# An antibody Fv against a DUF1904 protein

The target is a DUF1904 domain-containing protein, and the site is a helical surface that mixes charged and nonpolar side chains.

Target sequence: MPHIVFRGITTEQLKHISKPLVEELAEICECGTDNFTLELPSSTFVFNGEEIEAFPLIEVKWFERGQEIRNRFAKAITTYVMDFGLPEVEVVFTVFTESAYYINGKHCAS

Starting Fv: VH: EVQLLESGGGLVQPGGSLRLSCAASGFTFSLSVMAWVRQAPGKGLEWVSRIFPSGVVAHYADSVKGRFTISRDNSKNTLYLQMNSLRAEDTAVYYCAGYEVGSYPFSSGPASIGDQHWGQGTLVTVSS VL: DIQMTQSPSSLSASVGDRVTITCRASQSISSYLAWYQQKPGKAPKLLIYKASTLETGVPSRFSGSGSGTEFSLTISGLQPDDFATYYCQQDYSHPYTFGQGTKVEIK

Here is the predicted structure of the unmutated complex.
Amino acid sequence: MPHIVFRGITTEQLKHISKPLVEELAEICECGTDNFTLELPSSTFVFNGEEIEAFPLIEVKWFERGQEIRNRFAKAITTYVMDFGLPEVEVVFTVFTESAYYINGKHCAS
Amino acid sequence: EVQLLESGGGLVQPGGSLRLSCAASGFTFSLSVMAWVRQAPGKGLEWVSRIFPSGVVAHYADSVKGRFTISRDNSKNTLYLQMNSLRAEDTAVYYCAGYEVGSYPFSSGPASIGDQHWGQGTLVTVSS
Amino acid sequence: DIQMTQSPSSLSASVGDRVTITCRASQSISSYLAWYQQKPGKAPKLLIYKASTLETGVPSRFSGSGSGTEFSLTISGLQPDDFATYYCQQDYSHPYTFGQGTKVEIK
């Protein structure tokens, strides 16, 4: 159930890589590609009182799979995004708690 | 026009090493799954190895695991196969192949194959 | 490893005939099966993937069917250009094994 939020890239860039990226990430997780959600929100970056250009900031929201799988996930995402010629790509992980994740009103911890 | 051009084959003694290269053009190499398939003289096809676009995921046939290493350089559109500890049974024509990954979200299993490209192969002969 | 067994190992047929090649998997592979054609001295050419989907540019006289463990390739109206060896391959789980091949000879 990885939810991946992309910032600092375009909709066309995300659409361009989405198929191969999800297939490779699914191999890393040993799960189906239907477990993945890719999201591109509108965002405004602010630094020192000024609006600045967005930089590639990718957040992976998932159930924890350990450091080794996390490293592989981050390397894969970074590689696809840097292929656009971007000088720096940041990837951050946020871990779901099963009892705090609800589907149709029922949490995943039972 | 799509081209896959293998090189690096030749005659080598048992226990030796070779590195195969496959130069790609005419398609988006950096978003393609790449593979090596071999065929011993007069025999059928044998899948050897596969590598995903980022290079993070690679798979090997049991017969070559631990001896062969698949890799890629997306900046050069080149696929590699490092072959160590070569044996007589590694004698084969080695084909480079590339294919587009299946559509998300309509894929529900292992990676699907479509829009494949093949090179013409490079011969590796392992003999004394 | 998933073993792939083709039948027959060879066949002879006349131009215009319908021929069928079968492929059996040692365990279920859902629909993740591909068919290849190979002519002497040439690289393999993908004909069909996901058991029944024709690759771009492949003539409609080629068709595939099956799921689970039993699959077939049918050539309707055999042409001289169809003289070749045919391989199935599973793409369900690595290692992605091939069948042993079926040689089609045209009388």

Structures and binding changes alike come from a computational assessment of predicted interfaces, not from measurement. Antibody residues are labelled VH or VL and numbered sequentially along each chain. Each variant is built on the incumbent, the best design so far.

## The heavy-chain loops across the helices

The first variant combines VH S30P, G55Y and S107I. VH S30 hydrogen-bonds to target D83, VH G55 grazes target E24, and VH S107 makes a backbone hydrogen bond to target T33. This binder is predicted to underperform the starting design by a wide margin. It has no reliable pose, though proline's lack of a hydroxyl and crowding at the former glycine are plausible causes.

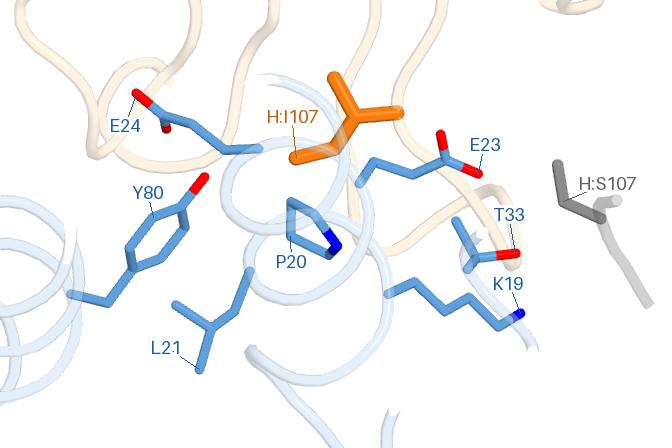
VH S107I overlaid on the earlier pose, with the old side chain gray, the new one orange, and target residues including K19, E23 and T33 blue. Each close-up shows one of several predicted models, with close polar atoms joined by dashes; the description keeps to bonds found in a majority of the models.

Next come VH V56D, S107T and S108E. VH V56 lies against target I28, R72, K75 and A76, while both serines sit by target T33. The variant is expected to bind much more weakly than the incumbent, and its contacts cannot be assigned. Despite the basic neighbours, aspartate may be a poor substitute where valine covers nonpolar surface.

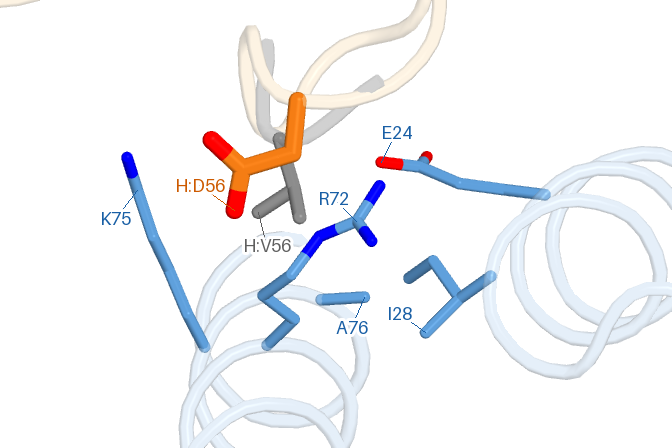
VH V56D among target E24, I28, R72, K75 and A76.

VH V57H, H59R and Y104H replace, respectively, a valine against target E24, E27 and I28, a histidine brushing target E27, and a tyrosine on target K19, V22 and T33. With these in place, predicted binding falls sharply. No dependable pose emerges. Adding basic groups near the glutamates may not repay the disturbed packing.

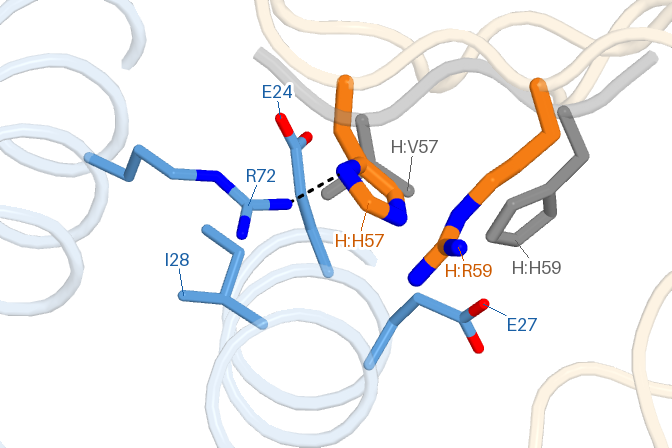
VH V57H and H59R beside target E24, E27, I28 and R72.

## CDR-H3 and the K19–E23 stretch of the target

VH V101Y, P105S and F106Y all lie in CDR-H3. Of the old residues, only the valine steadily touches the target, at K19, P20 and E23. The calculation suggests better binding, and all three substitutions are carried forward.

VH Y101 meets the same residues, perhaps covering them more fully with its ring, while the other two still make no steady contact. Elsewhere, VH L31 gains target I17 and VH Y104 loses target V22. The tyrosine at VH 101 is a tempting explanation, but its effect is not isolated.

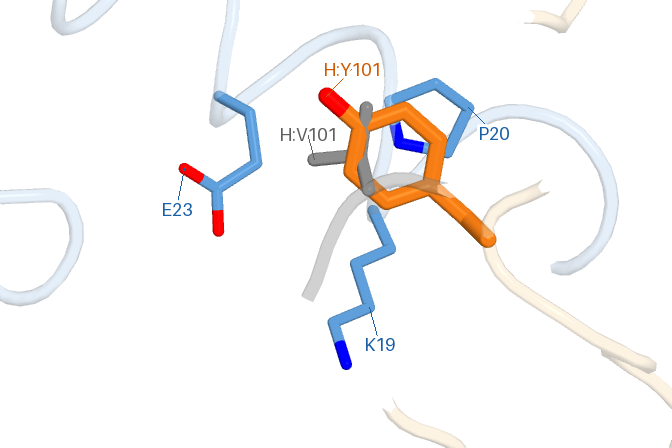
VH V101Y with target K19, P20 and E23.

## CDR-H2 and the target's glutamates

VH S30R, S54L and V57L enlarge three contact residues. VH S30 bonds to target D83, and VH V57 rests on target E24, E27 and I28. VH S54 hydrogen-bonds to target E24 through both backbone and side chain, beside target A76, T79 and Y80. The model makes this a much poorer binder, without a trustworthy pose. Leucine cannot replace the serine's hydroxyl bond and may not fit its space.

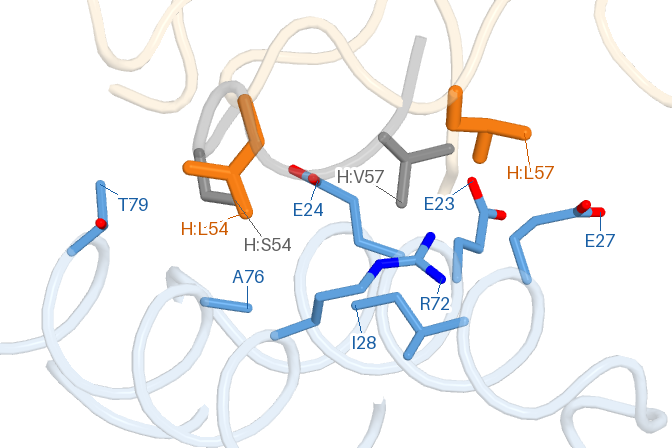
VH S54L and V57L near target E24, E27, I28, A76 and T79.

VH V57I, Y101L and Y106F extend that same valine, replace the ring on target K19, P20 and E23, and restore phenylalanine at a position without steady contact. In the prediction, this looks like a far worse binder than the incumbent. Its placement is uncertain, so tight space at VH 57 and loss of the VH 101 ring both remain candidates.

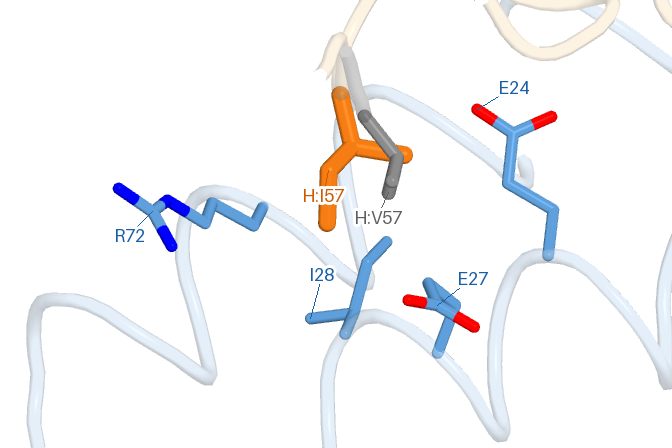
VH V57I with target E24, E27, I28 and R72.

VH S30K, F52E and G55N alter the serine bonded to target D83, the phenylalanine lying across target E23, E24 and E27, and the glycine near target E24. This binder is predicted to fall far short of the incumbent and cannot be placed reliably. A carboxylate facing three glutamates probably brings repulsion as well as lost aromatic packing.

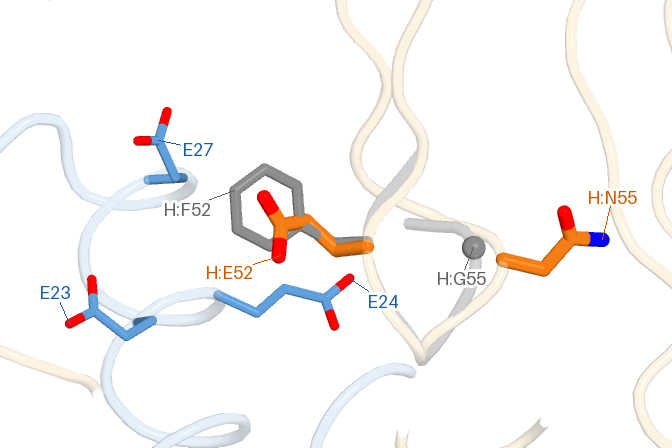
VH F52E and G55N overlaid on the earlier pose beside target E23, E24 and E27.

## CDR-H3 and its neighbouring loops

VH Y104D and I113T come with VL Y96F. VH Y104 now only brushes target K19, and the other two have no steady target contact. The variant is expected to bind more strongly and becomes the incumbent, with all three substitutions kept.

None of the new residues contacts the target steadily, but VH S107 and S108 gain hydrogen bonds to target E23. In this design VH Y101 also bonds to that glutamate, while target K19 takes backbone bonds from VH G102 and S105 and lies against VH Y106. The benefit is plausibly indirect, through how the loop settles.

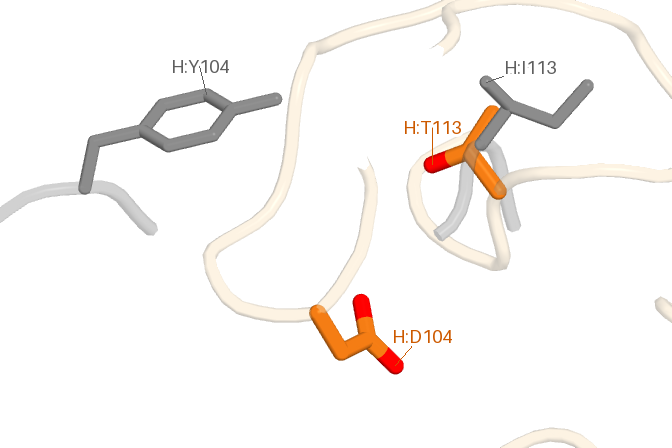
VH Y104D and I113T, with the old binder overlaid on the new pose and no target residue near enough to draw.

VH F52R, V56D and S105W replace the ring over the target's glutamates, the valine against target I28 and A76, and the serine backbone-bonded to target K19. With these in place, computed binding drops steeply and no credible pose remains. Arginine might suit the acidic patch, but two nonpolar contact residues are gone. Both variants containing VH V56D fare badly, though neither tests it alone.

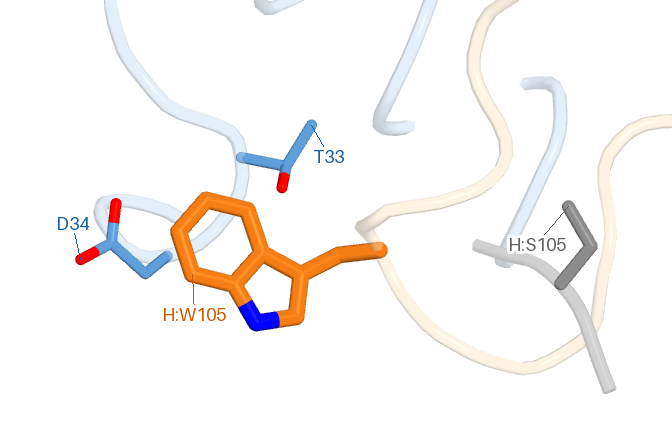
VH S105W overlaid on the earlier pose near target T33 and D34.

## CDR-H1 and CDR-H3 around target P20

VH S30V, L31I and Y106Q change the serine bonded to target D83, the leucine nestled among target H16, I17, P20 and Y80, and the tyrosine on target K19. Modelling suggests much poorer binding.

VH V30 touches target D83 without a hydrogen bond, VH I31 reaches only target H16, and VH Q106 has no steady contact. VH S108 also loses its side-chain bond to target E23. Isoleucine branches closer to the backbone than leucine, which may explain why it covers less of the patch.

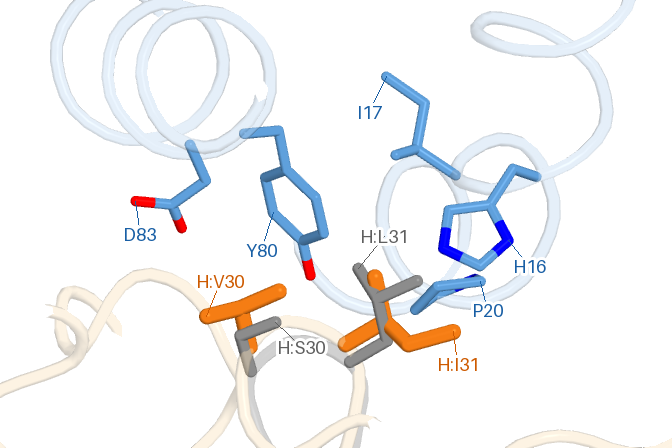
VH L31I and S30V with target H16, I17, P20, Y80 and D83.

VH Y101L and S108D are paired with VL H94I. Both old VH residues hydrogen-bond to target E23, the tyrosine also covering target K19 and P20, while the histidine has no steady contact. The binder is predicted to bind far worse.

The pose shifts, none of the new residues holds a contact, and other contacts with target I17 and K19 disappear. Aspartate may be repelled by target E23, and leucine again seems a poor stand-in for the ring.

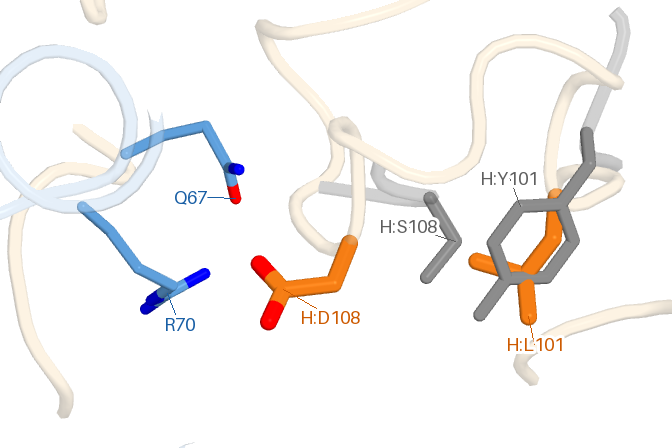
VH Y101L and S108D, with the old binder overlaid on the new pose and target Q67 and R70 drawn.

VH Y101R, S105T and S108G alter the same two partners of target E23, plus the serine bonded to target K19. Computationally, this looks like a much worse binder than the incumbent. VH R101 forms a salt bridge with target E23, but no longer covers target K19 or P20. VH T105 and G108 have no steady contact, and VH S107 loses its bond to target E23. The charge pair apparently cannot compensate for the wider loss of fit.

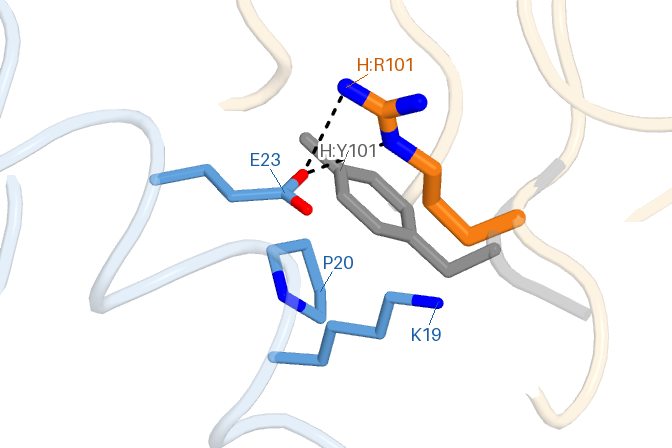
VH Y101R beside target K19, P20 and E23.

VH L31N, S54W and Y106H replace the leucine on target H16, I17, P20 and Y80, the serine bonded to target E24, and the tyrosine on target K19. This binder is predicted to trail the incumbent badly. With no secure pose, the reasons are conjecture: tryptophan probably overfills the serine's site, and asparagine offers less nonpolar surface than leucine.

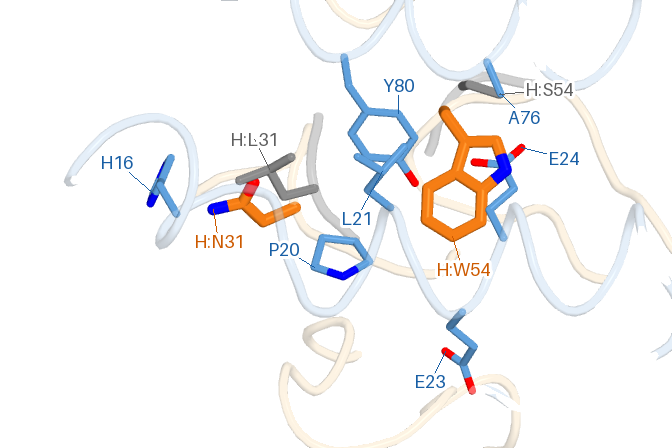
VH S54W and L31N overlaid on the earlier pose near target H16, P20, E24, A76 and Y80.

VH L31F, P53T and Y101N change that leucine, a proline against target Y80, and the tyrosine across target K19, P20 and E23. Much weaker binding is expected, and the new contacts are unresolved. Phenylalanine may be too bulky for the leucine's niche, while asparagine is probably too small to replace the ring.

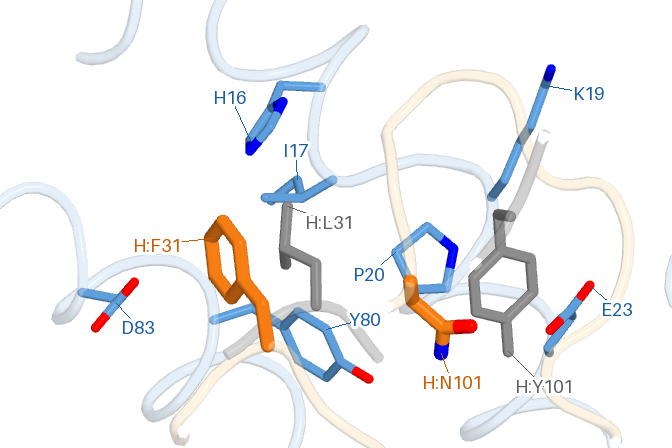
VH L31F and Y101N with target H16, I17, K19, P20, E23 and Y80.

## The rim of the interface

VH A58T and D104G, with VL T53S, change residues that lack steady target contacts. With these in place, predicted binding stays about level, and the incumbent is retained.

VH G104 just grazes target K19, and the other two still make no steady contact. Target E23 loses its hydrogen bonds with VH Y101 and S107 and its backbone bond with VH S108. The contacts do not explain the level result, which suggests that neither those bonds nor the aspartate is essential.

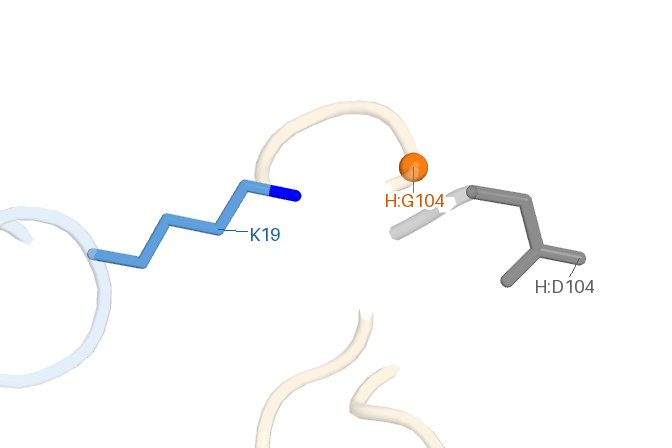
VH D104G near target K19.

## What the target favors

The best design carries VH V101Y, Y104D, P105S, F106Y and I113T with VL Y96F, and is predicted to bind far better than the start.

Its sequences: VH: EVQLLESGGGLVQPGGSLRLSCAASGFTFSLSVMAWVRQAPGKGLEWVSRIFPSGVVAHYADSVKGRFTISRDNSKNTLYLQMNSLRAEDTAVYYCAGYEYGSDSYSSGPASTGDQHWGQGTLVTVSS VL: DIQMTQSPSSLSASVGDRVTITCRASQSISSYLAWYQQKPGKAPKLLIYKASTLETGVPSRFSGSGSGTEFSLTISGLQPDDFATYYCQQDYSHPFTFGQGTKVEIK

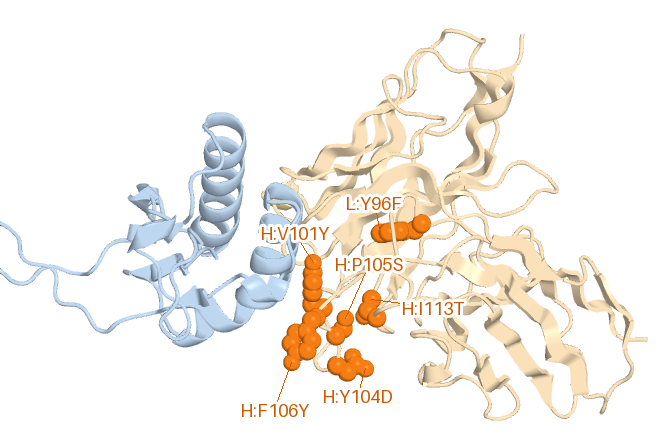
The whole final complex, with the target pale blue, the binder pale orange, and side chains that differ from the start as orange spheres.

The heavy chain carries the modelled interface, although grouped substitutions leave each positional preference an inference. In CDR-H1, the predictions favor a small hydrogen-bond donor at VH 30 for target D83 and leucine at VH 31. In CDR-H2, they favor the starting arrangement: VH R50 paired with target E27, aromatic VH F52, VH P53 on target Y80, small VH S54 and G55 by target E24, and compact valines at VH 56 and 57.

In CDR-H3, they favor tyrosine at VH 101, a ring at VH 106 against target K19, and serines at VH 105, 107 and 108 within hydrogen-bonding reach of target K19 or E23. They disfavor added bulk in CDR-H2, acidic residues at VH 52, 56 or 108, and giving up close packing for an apparently complementary charge.